# Side-chain swaps in a minibinder against a Microthrix PIN domain protein

The target was a PIN domain-containing protein from Microthrix, and the sequence used may cover only one domain of it. Every structure, gain, loss and neutral result here is a computational estimate, not a measurement.

Target sequence: MTGEAPEVVGPTRIVLGDANVLYSRVLRDYLVYAADEGAISIRWSRAILIEVVKHLQVNNSTFDDKRAELLIRLLNDAYPEAEVEPTAQARRKVKGLVMPDDDDRHVLVAAVAAHADILCTDNVKDFSPEAMASVGIGQPRHPIR

Starting design: NLREEAKETLKELRKILFEIMDEMSKANDEEQNKKLDELFEKFEKKMEEYQEILEKLEEEEEQ

The 63-residue binder laid two helices against the target. On helix 1, L17, M21 and M24 covered a hydrophobic patch formed by the target's L56, F63, L71, L74 and L75, while F18 rested against target R28, V32 and Y79. Salt bridges flanked this patch, from binder R14 to target D36 and from binder D22 to target R25 and R28.

On helix 2, F40 and F43 both leaned on target L74, and M47 on target D77. The binder's Q32 hydrogen-bonded to target N60, its N33 and D37 engaged target R67, and its E44 paired with target R73.

## 1. S25K and N28G

Scoring of S25K with N28G placed the mutant above the starting design in predicted affinity. At the end of helix 1, S25 had only grazed target L56. The longer lysine lay against target Y23 and L56 and hydrogen-bonded to the Y23 backbone, which may have outweighed its closeness to positively charged target R28. In the binder's loop, neither N28 nor G28 made much contact. Both swaps were kept, their separate contributions unknown.

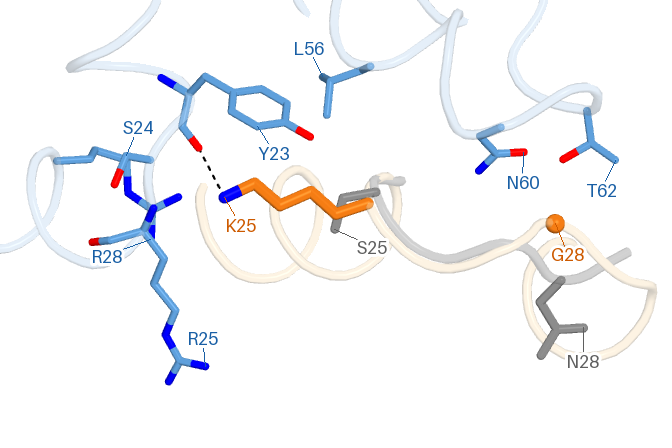
S25K and N28G near target Y23, R28, L56, N60 and T62, with old side chains gray, new ones orange and target residues blue. Throughout, dashed lines are the polar contacts of just the one model drawn; the text counts only contacts that most of the models share.

## 2. F43A and M47Y

The binder was modified through F43A and M47Y, and its predicted affinity rose. On helix 2, F43 had rested on target L74 and D77, whereas alanine hardly reached L74. Y47 took over methionine's contact with target D77. Elsewhere, binder L10 and L13 met target A78, and target L71 gained binder F40 as a partner while losing M24. Removing bulk may have let the helices settle differently, though neither swap was tested alone. Both were carried forward.

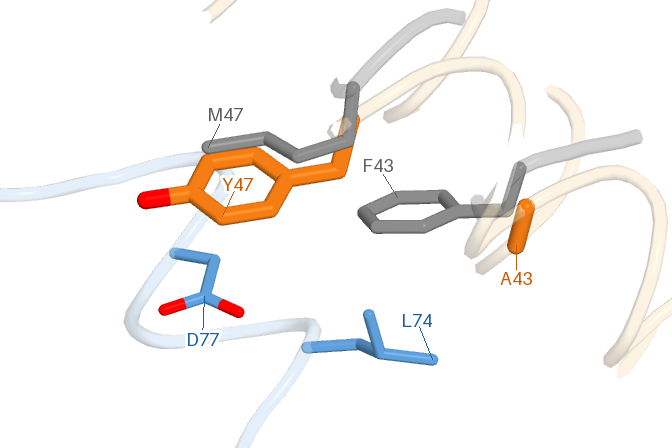
F43A and M47Y beside target L74 and D77.

## 3. M24A

Evaluation of M24A gave a tighter predicted binder than the best design so far. Alanine at this helix 1 position still touched target L56 and F63 and kept the backbone hydrogen bond to N60, giving up only the packing against N60. Binder I20 and F40 now reached target F63, suggesting that methionine had been holding its neighbours away. The swap was kept.

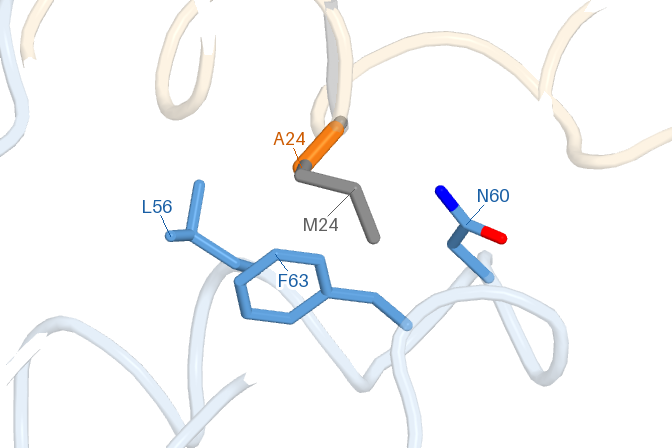
M24A among target L56, N60 and F63.

## 4. L13D

Scoring put L13D far below the best design so far in predicted affinity. L13, on helix 1, had lain against target A78. The mutant could not be placed on the target with confidence, so its contacts were unknown. A likely cause was the cost of stripping water from a carboxylate beside a nonpolar methyl group. Leucine stayed.

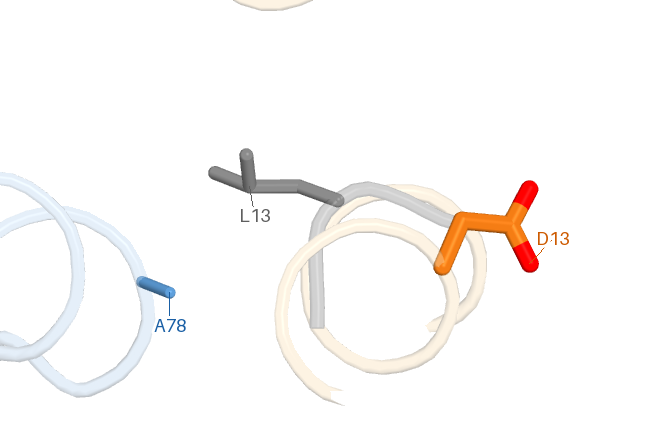
L13D near target A78, with the mutant laid onto the earlier design's pose.

## 5. F18Y and D22E

With the binder altered through F18Y and D22E, computed affinity held about steady. On helix 1, Y18 kept the ring's contacts with target R28, V32 and Y79 and added a hydrogen bond to Y79. E22 retained the salt bridge to target R28 but lost the one to R25. The gain and loss may have cancelled. Neither swap was kept.

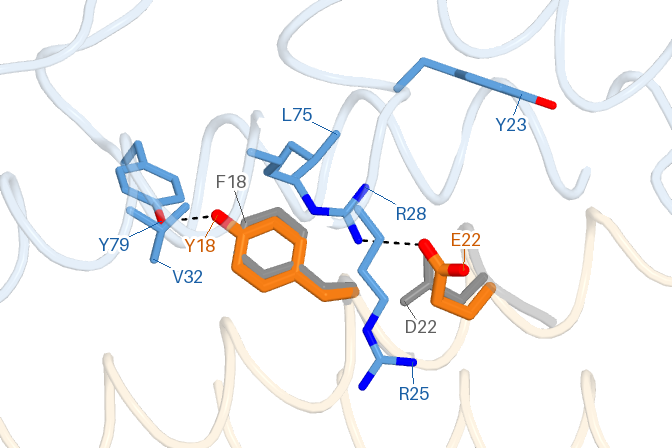
F18Y and D22E facing target R25, R28, V32 and Y79.

## 6. G28A and Q32Y

G28A and Q32Y were evaluated together, and the mutant was predicted to bind more loosely than the best design so far. In the binder's loop, A28 came to rest on target N60. On helix 2, however, tyrosine lost Q32's hydrogen bond to N60 and found no lasting partner. Either that loss or a less flexible loop could have been responsible. Both swaps were dropped.

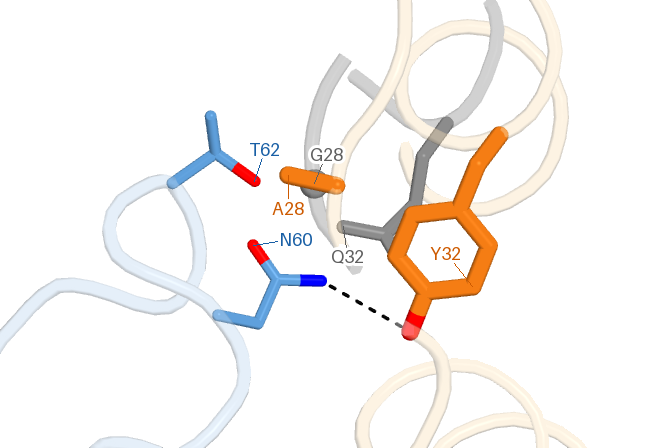
G28A and Q32Y near target N60 and T62.

## 7. L13I and Q32N

Scoring of L13I with Q32N left predicted affinity roughly level with the best design so far. Isoleucine only brushed target A78, where leucine had sat against it, so nonpolar character may have mattered more than exact fit at binder position 13. N32 preserved the hydrogen bond to target N60 and added one to T62. The pair was not adopted.

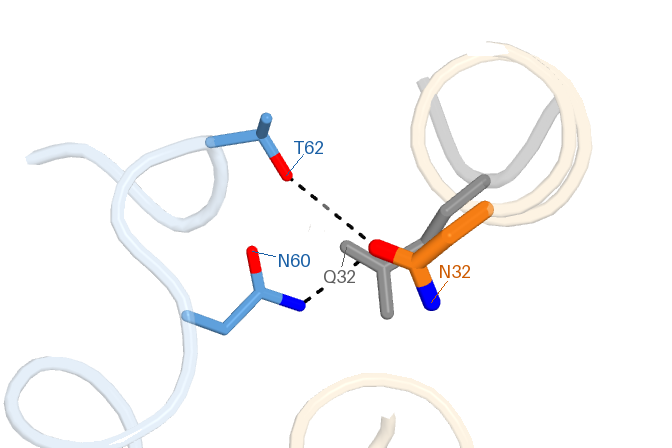
Q32N beside target N60 and T62.

## 8. N33H and F40Y

Helix 2 was modified through N33H and F40Y, and modelled affinity stayed about the same. Histidine reproduced asparagine's contacts with target T62 and R67. Y40 lost target F63 but still covered R67, L70, L71 and L74, and it hydrogen-bonded to the R67 backbone. Either aromatic ring seemed to suit this surface. Neither swap went forward.

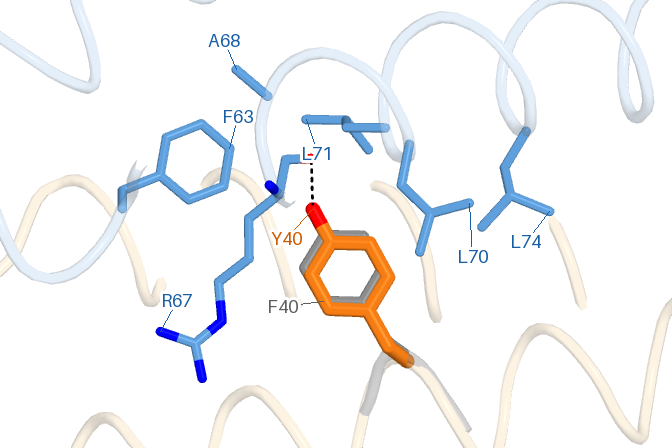
F40Y among target F63, R67, L70, L71 and L74.

## 9. M21V

On evaluation, M21V was expected to bind about as tightly as the best design so far. M21, on helix 1, had spanned target L56 and L71, and the shorter valine kept only L56. Binder F18 gained target L75, while binder K25 slipped off target L56. The patch appeared able to accommodate a smaller hydrophobic residue. Methionine was retained.

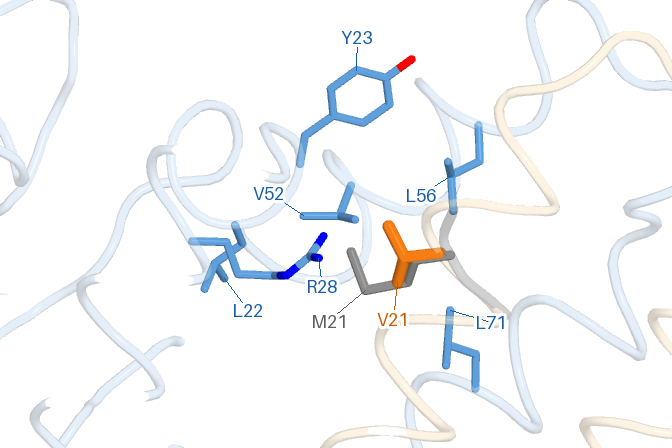
M21V near target Y23, V52, L56 and L71.

## 10. R14F and Q32V

Scoring placed R14F with Q32V below the best design so far in computed affinity. On helix 1, R14 had made a salt bridge to target D36 and a hydrogen bond to the A78 backbone. Phenylalanine could make neither, though it lay against target L75, A78 and Y79. Binder V32 likewise lost the hydrogen bond to target N60. Extra packing apparently did not repay the lost polar bonds, but the cost could not be divided between the swaps. Both were discarded.

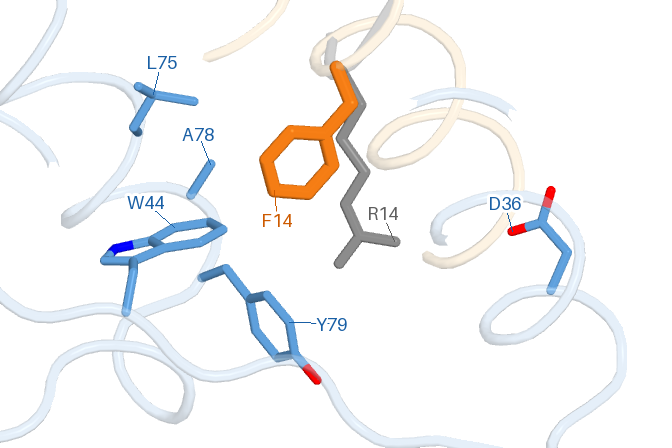
R14F facing target D36, L75, A78 and Y79.

## 11. L36M

The binder was changed through L36M, and its predicted affinity scarcely moved. On helix 2, methionine kept leucine's contact with target R67 and also reached F63, while binder N33 came away from target T62. This looked like an even exchange, and leucine stayed.

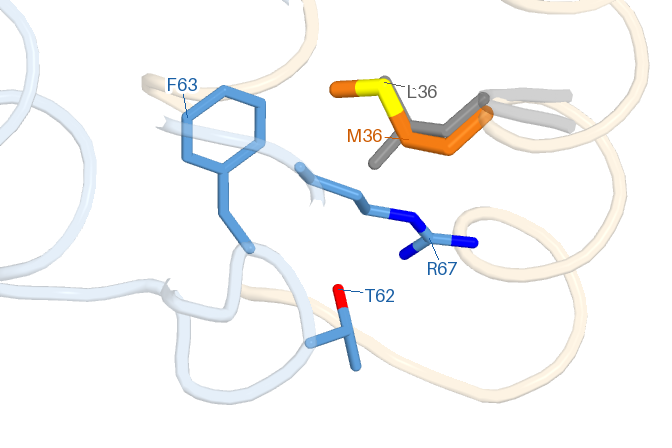
L36M beside target T62, F63 and R67.

## 12. Q32N

Evaluated alone, Q32N gave about as tight a predicted binder as the best design so far. Asparagine again hydrogen-bonded to both target N60 and T62, where glutamine had bonded only to N60. Other contacts shifted, including the loss of binder D22's salt bridge to target R25. Either amide seemed adequate here, and glutamine was retained.

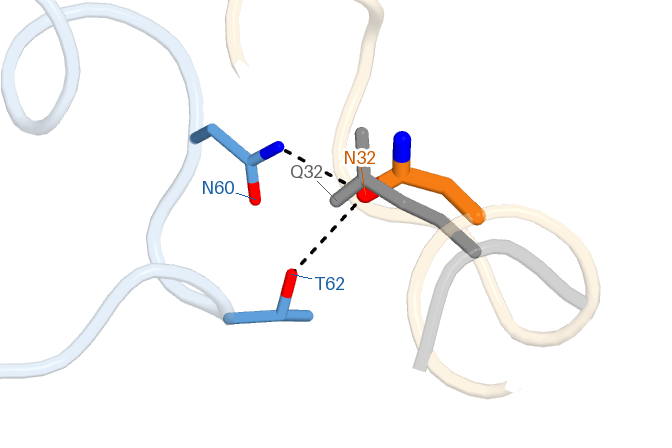
Q32N with target N60 and T62.

## 13. D22E and N33Q

Scoring of D22E with N33Q put modelled affinity about level with the best design so far. E22 again formed a salt bridge with target R28 but not R25. Q33 still touched target T62 but lost asparagine's hydrogen bonding to R67, while binder Q32 picked up a bond to target T62. The contacts did not fully explain why the losses cost so little. Both swaps were set aside.

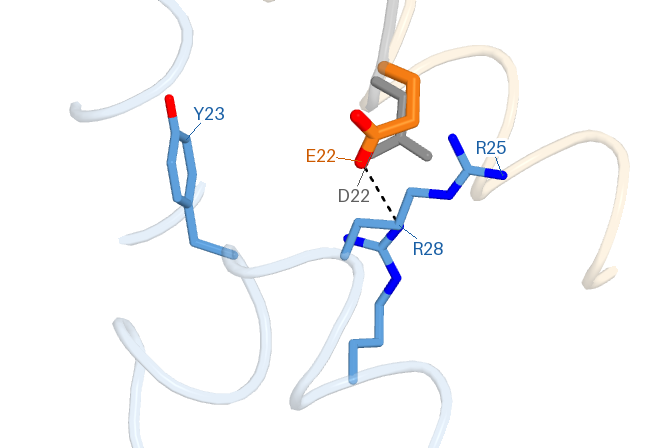
D22E near target Y23, R25 and R28.

## 14. L10R and F18Y

Helix 1 was altered through L10R and F18Y, and predicted affinity fell. L10 had rested on target A78, which arginine only skimmed. Y18 again kept its ring contacts and hydrogen-bonded to target Y79. Since F18Y had been tolerated alongside D22E, the charge at binder position 10 was the likelier cause, although it was not tested alone. Neither swap was kept.

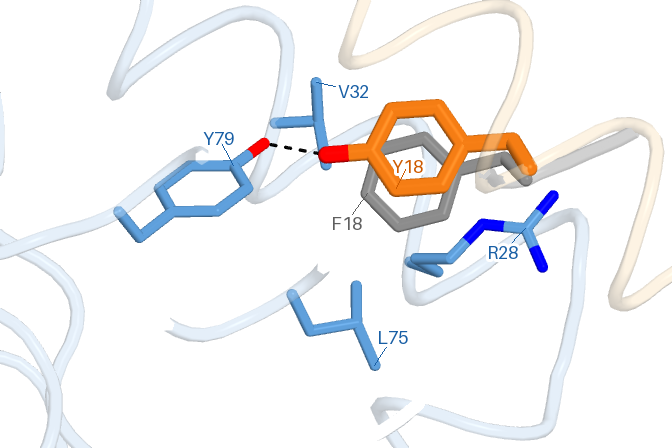
F18Y among target R28, V32, L75 and Y79.

## 15. E4L and D37N

Evaluation of E4L with D37N predicted binding about as tight as that of the best design so far. Position 4, early in helix 1, had no stable contact with the target in either form. On helix 2, the salt bridge from D37 to target R67 became a hydrogen bond, suggesting that a neutral polar partner could serve. The swaps were not adopted.

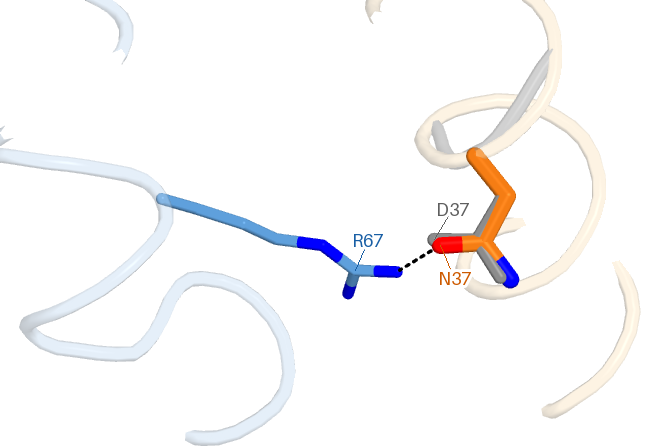
D37N beside target R67.

## 16. A27V and E44Q

Scoring set A27V with E44Q roughly even with the best design so far in predicted affinity. Loop position 27 made no lasting target contact before or after. On helix 2, Q44 gave up glutamate's salt bridge to target R73 and its contact with L74, leaning on L70 instead. That charge pair appeared dispensable. Neither swap was carried forward.

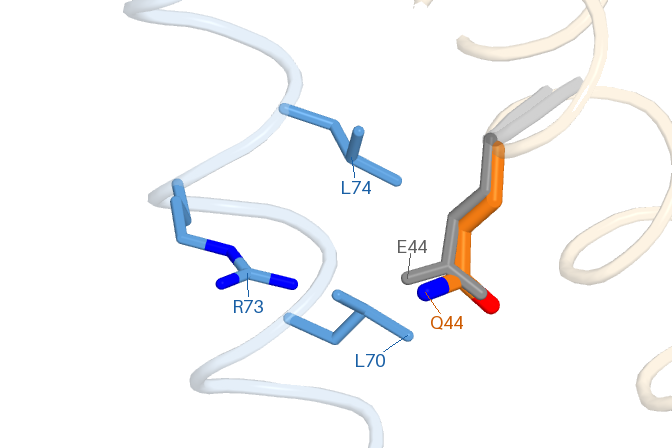
E44Q near target L70, R73 and L74.

## 17. F40Q

When the binder was modified through F40Q, its computed affinity dropped. The ring had covered target F63, R67, L70, L71 and L74. Glutamine kept only R67 and L70, with a hydrogen bond to the R67 backbone. The tolerated tyrosine had made that same bond and also lost F63, so uncovering target L71 and L74 was the probable cost. Phenylalanine stayed.

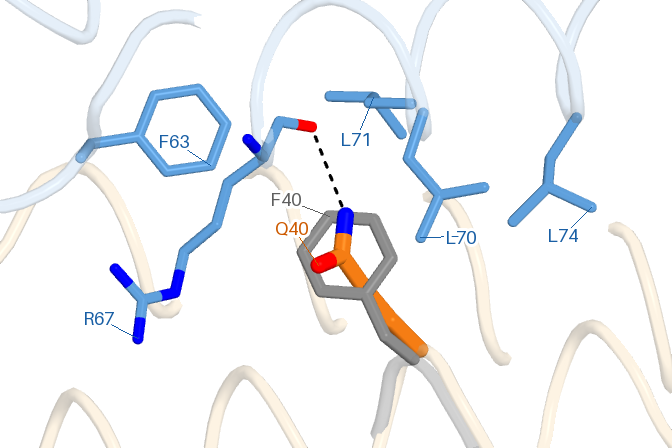
F40Q among target F63, R67, L70, L71 and L74.

## 18. R14M and D22W

R14M and D22W were evaluated as a pair, giving a far looser predicted binder than the best design so far. M14 still touched target Y79 but lost the bonds to D36 and the A78 backbone. W22 hardly met target R25 and had no charge to pair with R25 or R28. Binder K11 formed a new salt bridge to target D36, evidently too little to compensate. Removing both charged anchors together probably explained the size of the fall. Both swaps were rejected.

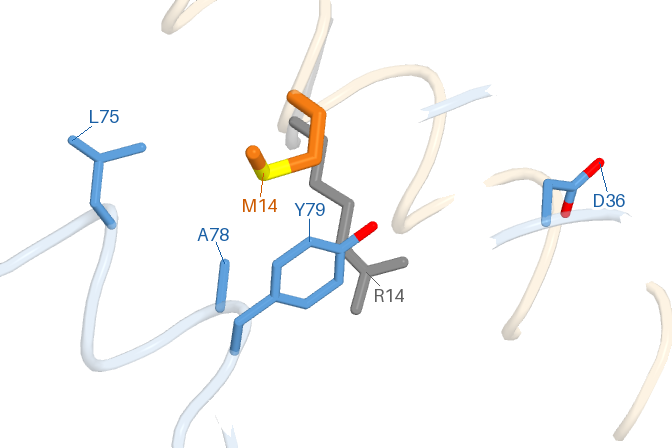
R14M facing target D36, L75, A78 and Y79.

## The resulting design

The best design overall was mutant 3, carrying M24A, S25K, N28G, F43A and M47Y. It was predicted to bind far better than the starting design, and its interface was modelled with confidence.

Final sequence: NLREEAKETLKELRKILFEIMDEAKKAGDEEQNKKLDELFEKAEKKYEEYQEILEKLEEEEEQ

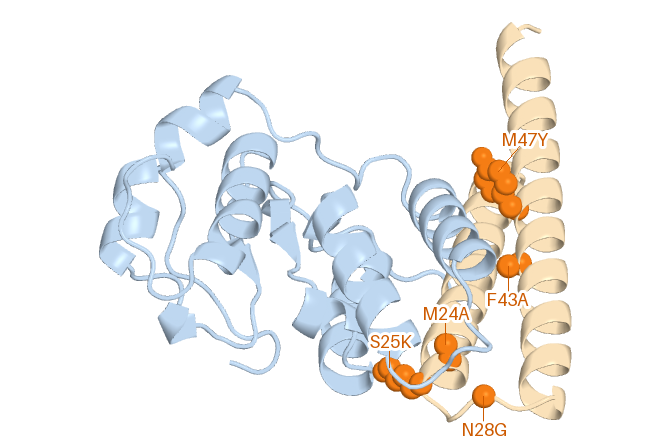
The whole final complex, with the target pale blue, the binder pale orange and side chains that differ from the start as orange spheres.

## What this target wants from a binder

The predictions favored a hydrophobic centre, with binder L17, I20, M21, A24 and F40 covering target L56, F63, L71, L74 and L75. Binder position 40 did best with an aromatic ring, 21 accepted valine, and 24 preferred alanine to methionine. The binder's A43 with Y47, and K25 with G28, were favored as pairs.

Around that centre, the predictions favored complementary polar groups: binder R14 facing target D36, an acid at binder 22 facing target R25 and R28, and an amide at binder 32 facing target N60. The evidence for needing these came from double swaps, so their individual weights remained uncertain. Binder positions 33, 37 and 44 tolerated other polar residues, and extra hydrogen bonds did not reliably help.

The changes to avoid, by these predictions, were a charge beside target A78 at binder position 13 and probably 10, a polar chain in place of the ring at 40, and hydrophobic replacements at 14, 22 and 32.